User: How can a small helical protein grip a surface where aromatic rings lie among charged, mostly acidic side chains? This site belongs to a gamma-glutamylcyclotransferase family protein from Microbacteriaceae.

Target: MVAQNGRTGPSNVPVFSYGSLAREEFQRSFFGRLVPAAPARLRGFRVQRVPIAAEDLLPTDREPFRWIALATAESDATVAGFVVRLSMEQLMRVDEFEAPDYRRRRVRIDDGSWVWLYLPSTG

Starting binder: QEPEPEAEERLYRFQRQFEGLQSFLAMLLAMRDSMSPETFADIMSQLLRKFKRLFKEFEKFFEENFAQ

Predicted starting complex, target first:
């Protein structure tokens, strides 16, 4: 395990991730360190296929769509993932990385707590 | 064209975003040997897609604010 500072910054901003932000390799390459993470479930969302426009496809895309968690009327639908805890500086870097296609909204996870989740911008 | 406070702020944000992606690329390359080829390709694809999107947004911004 790569050594990390046992101290986090003064902010512990909770962000739910079902993808890259929860992956250790992403955290190390994006933040330069690991961040605290704990398993969690998000209710009322379902991972769905969203097409990639042909002009946006990359040679490394294995399929012509991406899997994105979106709100659904199915009240028992869930998405498994992690709550990661970011400093405000780290959160701002994620905001800049996800813009303009995604922005964060507050959502409630299965333990009743409120966390951030990056969702497609609706325009 | 006169500089607008909003346009100047958007330029600064573009600069920060490009610097962030460049830093991400540098770290990803430094860590290449510590991950599987599949994981490296996956993260690199995410980075490449963000570069592509950011260039497209910057081009649009430039055309709207500085091209005649």
């Amino acid at each position: 395990m790569v050594a990390q500072n046992g101290r986090t910054g003064p902010s512990n901003v909770p962000v739910f991730s079902y993808g890259s932000l929860a992956r250790e390799e992403f955290q190390r390459s994006f933040f330069g360190r690991l961040v605290p993470a704990a398993p969690a479930r998000l209710r009322g969302f379902r991972v769905q296929r969203v097409p990639i426009a042909a002009e946006d496809l990359l040679p490394t895309d294995r399929e012509p769509f991406r899997w994105i968690a979106l709100a659904t009327a199915e009240s028992d639908a869930t998405v498994a993932g992690f709550v990661v805890r970011l400093s405000m500086e780290q959160l701002m870097r994620v905001d800049e990385f996800e813009a303009p296609d995604y922005r964060r909204r507050r959502v409630r996870i299965d333990d009743g707590s409120w966390v951030w989740l990056y969702l497609p911008s609706t325009g | 064209q006169e500089p607008e406070p909003e346009a100047e702020e958007r330029l600064y944000r573009f600069q920060r975003q490009f610097e962030g992606l460049q830093s991400f690329l540098a770290m990803l390359l430094a860590m290449r040997d510590s991950m599987s080829p599949e994981t490296f390709a996956d993260i690199m694809s995410q980075l490449l897609r963000k570069f592509k999107r950011l260039f497209k947004e910057f081009e649009k911004f430039f055309e709207e604010n500085f091209a005649q």

Expert: It has to cover the rings without stranding charges. Every structure and binding effect here is a computational call from a model's view of the interface, not a measurement. Each step makes replacements in the binder and is compared with the parent, the best design so far.

User: Where does K50L with E57D stand relative to the start?

Expert: Far behind, in predicted binding. In the binder's second helix, Lys50 lies against target Phe97 and pairs with Glu98, while Glu57 touches target Pro100. The variant has no reliable pose. Losing a positive charge beside acidic residues may matter, but either replacement could be responsible.

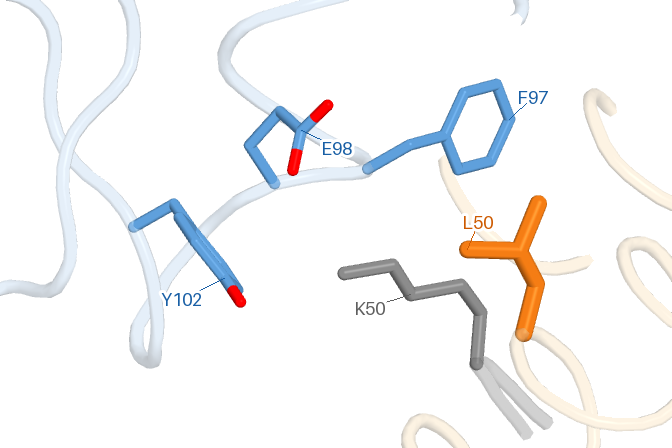
K50L near target Phe97, Glu98 and Tyr102, with the old side chain gray, the new orange and target residues blue. In every panel, a dashed line is a polar contact in that particular model; the text counts only contacts that most of the models share.

User: Is L21V with M31L an improvement or a regression?

Expert: A predicted improvement, so this becomes the parent. In the first helix, Val21 gives up leucine's contact with target Phe97, and Leu31 keeps target Arg28 but leaves Ser29. Binder Lys50 gains hydrogen bonds to the target backbone at Glu96 and Ala99, which may outweigh those losses.

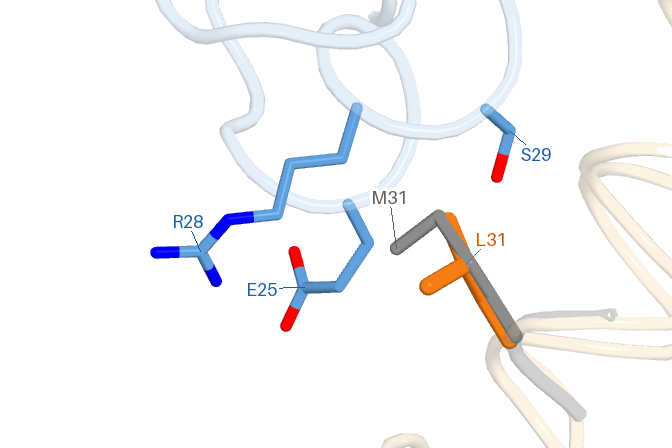
M31L beside target Glu25, Arg28 and Ser29.

User: Is binding gained or reduced with R16A and R53E?

Expert: Reduced, the model predicts. Ala16 loses arginine's salt bridge to target Glu96, and Glu53 turns a salt bridge with target Asp101 into a meeting of like charges. Both plausibly hurt.

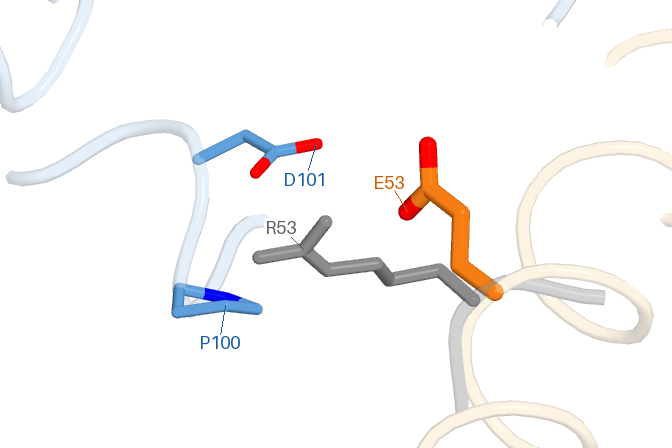
R53E beside target Pro100 and Asp101.

User: How do D42L and R53I change binding?

Expert: They leave predicted binding about as is, and the parent stays. Leu42 rests against target Arg23, and Ile53 against Pro100 and Asp101, both without their former salt bridges. Binder Lys50 trades its backbone bonds for pairing with target Glu98 and Asp101, perhaps compensating.

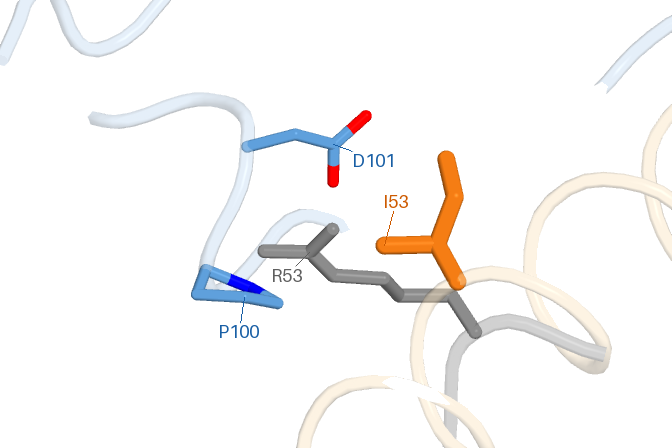
R53I beside target Pro100 and Asp101.

User: Where does I43F with E57L stand?

Expert: Far behind the parent, with no dependable binding pose predicted. Binder Ile43 fits against target Glu25 and Phe26, where a ring may be too bulky. However, Glu57's contact with target Pro100 is also at stake, so the cause is unresolved.

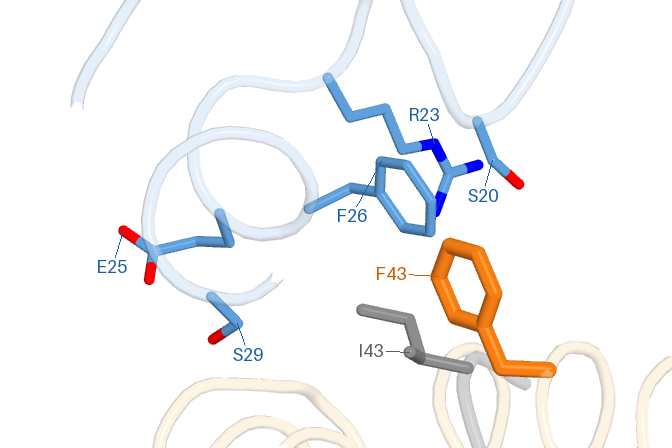
I43F among target Ser20, Arg23, Glu25, Phe26 and Ser29.

User: Is F24M with Q46F an improvement or a regression?

Expert: A large predicted regression. Met24 still meets target Phe26, Ser29 and Phe30 but loses Phe97. Phe46 swaps glutamine's hydrogen bond to target Ser20 for contact with Phe26 and Phe97, while binder Ile43 loses Phe26. Moving a ring from one helix to the other may spoil the fit.

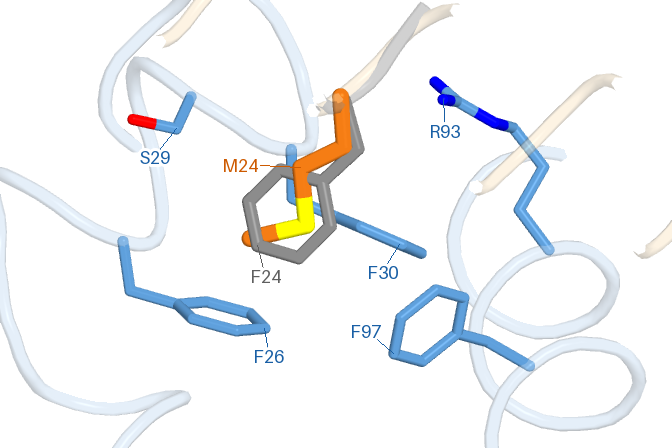
F24M among target Phe26, Ser29, Phe30, Arg93 and Phe97.

User: Is binding gained or reduced with R16M and M27E?

Expert: Reduced, in the prediction. Glu27 touches target Ser29 as methionine does, but Met16 cannot pair with target Glu96, and a new salt bridge from binder Lys56 to target Glu55 does not make up the difference. Both variants lacking Arg16 fall behind, suggesting it matters, though neither isolates it.

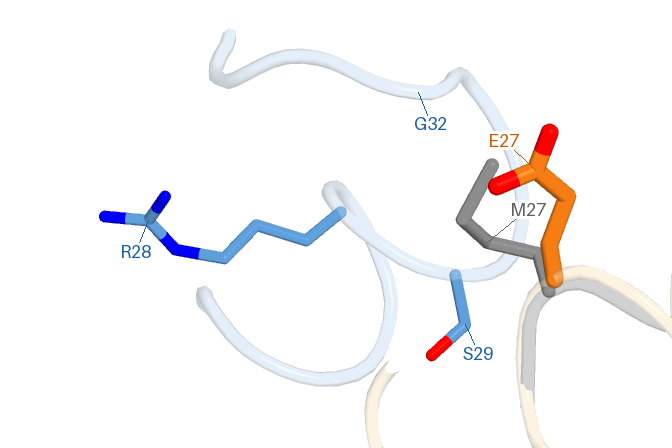
M27E near target Arg28, Ser29 and Gly32.

User: How does T39D change binding?

Expert: It sharply erodes predicted binding. Binder Thr39 hydrogen-bonds to target Arg23 and lies against Glu25. Aspartate holds neither, and the pose shifts, with binder Phe24 and Leu28 leaving target Ser29. Repulsion from Glu25 is a likely cause.

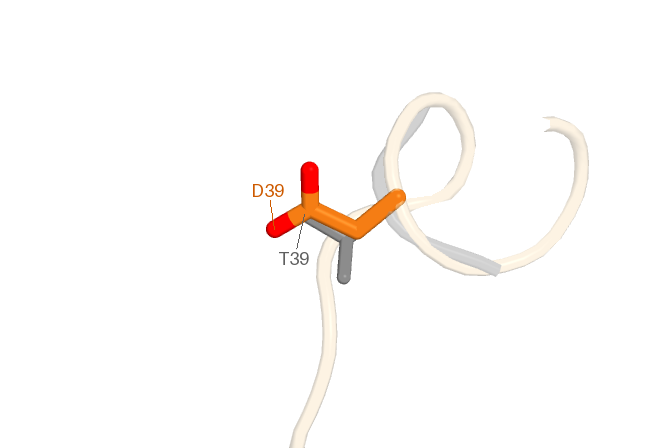
T39D, with the old binder laid onto the new pose and no target residue close enough to draw.

User: Where does G20I stand?

Expert: Ahead in predicted binding, and it becomes the parent. Binder Gly20 only grazes target Arg93, whereas isoleucine reaches Phe30, Arg93 and Glu96, apparently filling an empty space. Nearby, binder Arg13 gains a salt bridge to target Glu96, and binder Ser23 a hydrogen bond to Arg93.

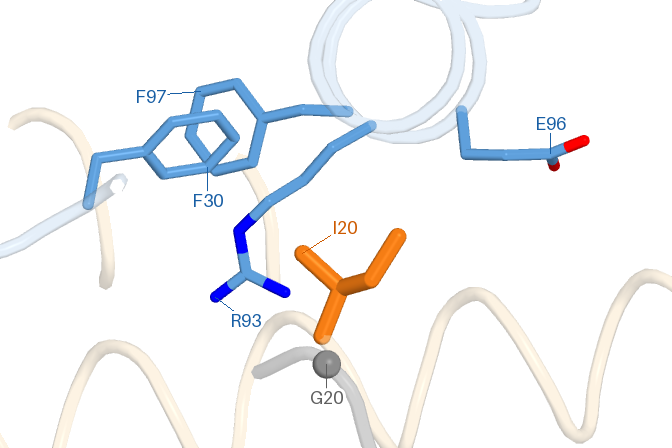
G20I among target Phe30, Arg93, Glu96 and Phe97.

User: Is I20W with L28S an improvement or a regression?

Expert: A predicted regression. Trp20 keeps target Arg93 and Glu96 but loses Phe30, and binder Ser28 scarcely reaches target Ser29, which leucine covers. New hydrogen bonds to target Glu25 and Ser20 do not rescue it. Tryptophan may be too large, or serine too small.

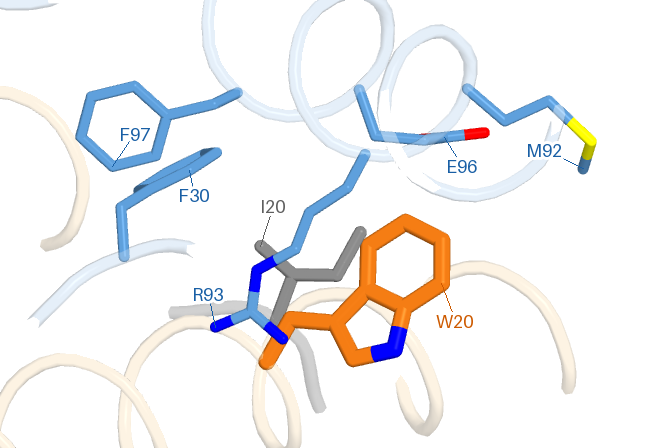
I20W among target Phe30, Met92, Arg93, Glu96 and Phe97.

User: Is binding gained or reduced with F24E?

Expert: Greatly reduced, by prediction, and no credible pose remains. Binder Phe24 nestles among target Phe26, Ser29, Phe30 and Phe97. Glutamate would remove that aromatic packing and bury a charge among nonpolar rings.

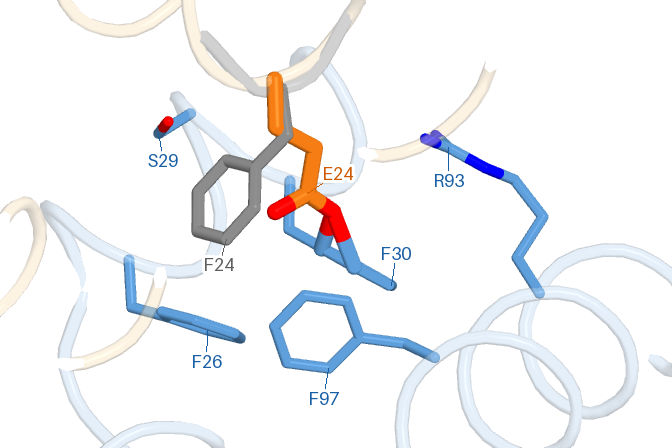
F24E among target Phe26, Ser29, Phe30, Arg93 and Phe97.

User: How do P37K and Q46I change binding?

Expert: They boost predicted binding, and both carry forward. Binder position 37 makes no lasting target contact either way. Ile46 exchanges the bond to target Ser20 for nonpolar contact with Phe26 and Phe97, and binder Ile20 now reaches Phe97 too, although Thr39 loses its bond to target Arg23. Ile46 is the likelier contributor, but it is not tested alone. Phe46 reaches the same rings in a much poorer variant, so side-chain size or keeping Phe24 may be decisive.

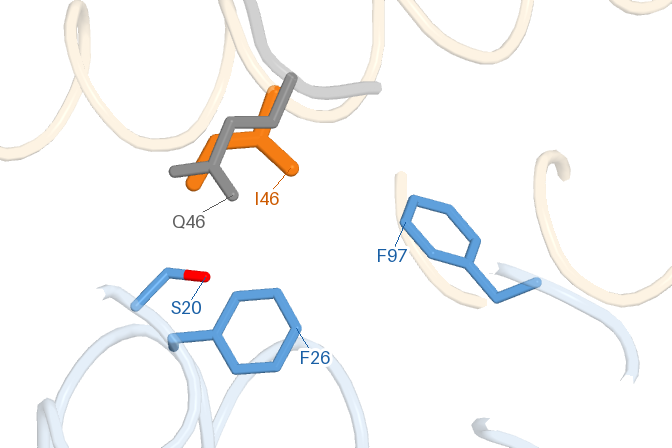
Q46I beside target Ser20, Phe26 and Phe97.

User: Where does A26E with S45T stand?

Expert: Level with the parent in predicted binding, so neither is kept. Binder position 26 stays clear of the target. Thr45 preserves serine's hydrogen bond to target Thr60 and adds some packing there, while binder Leu48 loses target Leu58.

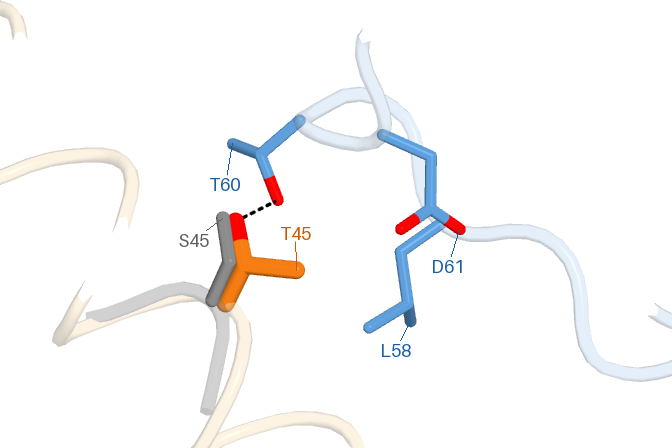
S45T near target Leu58, Thr60 and Asp61.

User: Is L28H with T39I an improvement or a regression?

Expert: Neither; it is predicted to perform on par, and the parent stays. His28 adds a hydrogen bond to target Ser29, and Ile39 touches target Glu25 as threonine does. Binder Ile43 loses target Phe26, and Arg49 slips off target Arg66, possibly offsetting any gain.

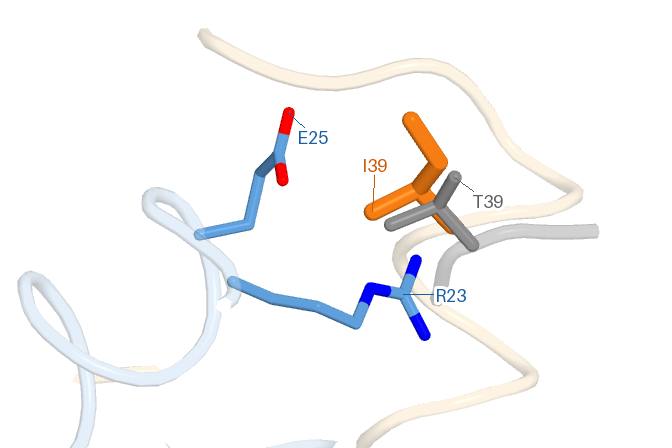
T39I beside target Arg23 and Glu25.

User: Is binding gained or reduced with K50I?

Expert: Much reduced, the model predicts. Isoleucine still touches target Phe97 but cannot make lysine's hydrogen bonds to the backbone of Phe97 and Ala99. Binder Ile46 also loses Phe97. With the earlier K50L pair, this suggests that the position needs lysine's charged tip as well as its hydrocarbon stem.

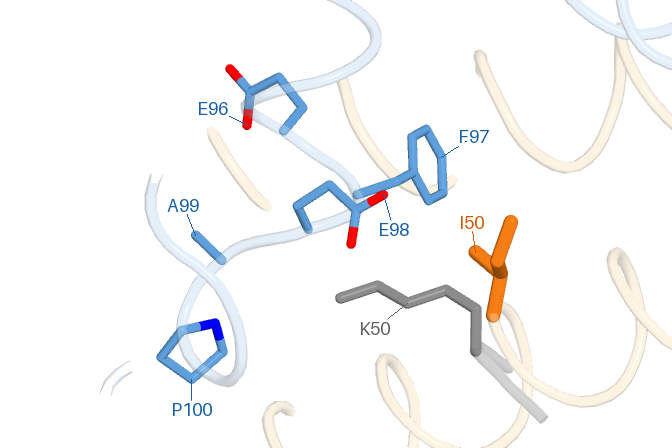
K50I beside target Glu96, Phe97, Glu98, Ala99 and Pro100.

User: How do T39I and S45T together change binding?

Expert: They leave predicted binding essentially as is, and neither is kept. Ile39 retains target Glu25 and Thr45 its bond to target Thr60, while binder Leu48 again loses target Leu58. Position 39 seems to tolerate an uncharged branched residue much better than an acid.

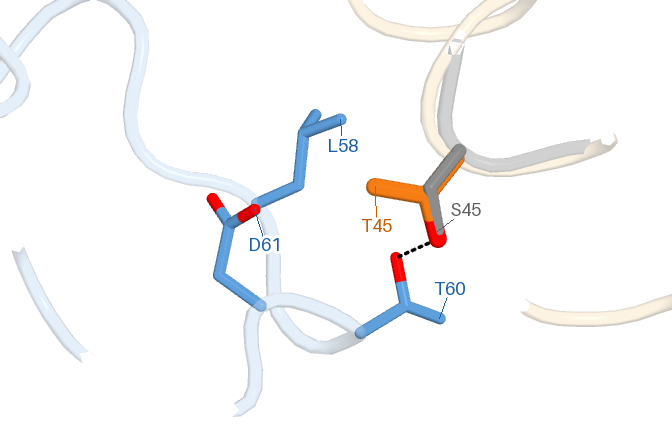
S45T near target Leu58, Thr60 and Asp61.

User: Which design is best overall?

Expert: The one carrying G20I, L21V, M31L, P37K and Q46I. It is predicted to bind far better than the start, with a confidently modelled interface.

Final binder: QEPEPEAEERLYRFQRQFEIVQSFLAMLLALRDSMSKETFADIMSILLRKFKRLFKEFEKFFEENFAQ

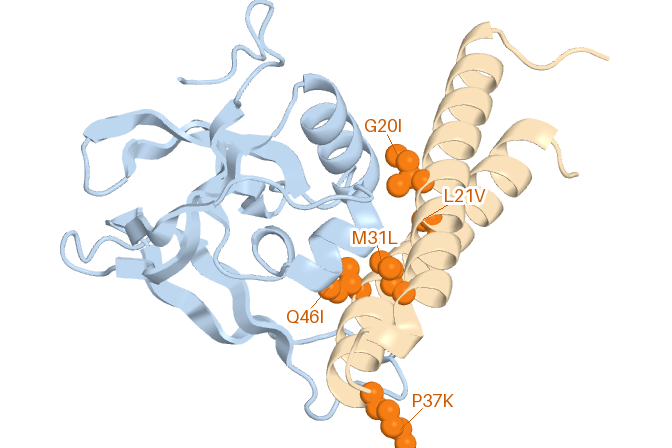
The final complex, with the target pale blue, the binder pale orange and side chains that differ from the start as orange spheres.

User: What does this target want from a binder?

Expert: The predictions favor a nonpolar core over target Phe26, Phe30 and Phe97, with phenylalanine at binder position 24 and isoleucine at 20, 43 and 46. Around it they favor Lys50, bonding to the target backbone, and probably Arg16, pairing with target Glu96. Binder Asp42 and Arg53 pair with target Arg23 and Asp101, but those bridges appear replaceable, and serine or threonine serves at binder position 45.

They disfavor acids at binder positions 24 and 39, and a purely nonpolar side chain at 50. Less certainly, because the evidence comes from paired replacements, they disfavor an acid at 53, aromatic rings at 20, 43 or 46, and replacing Glu57.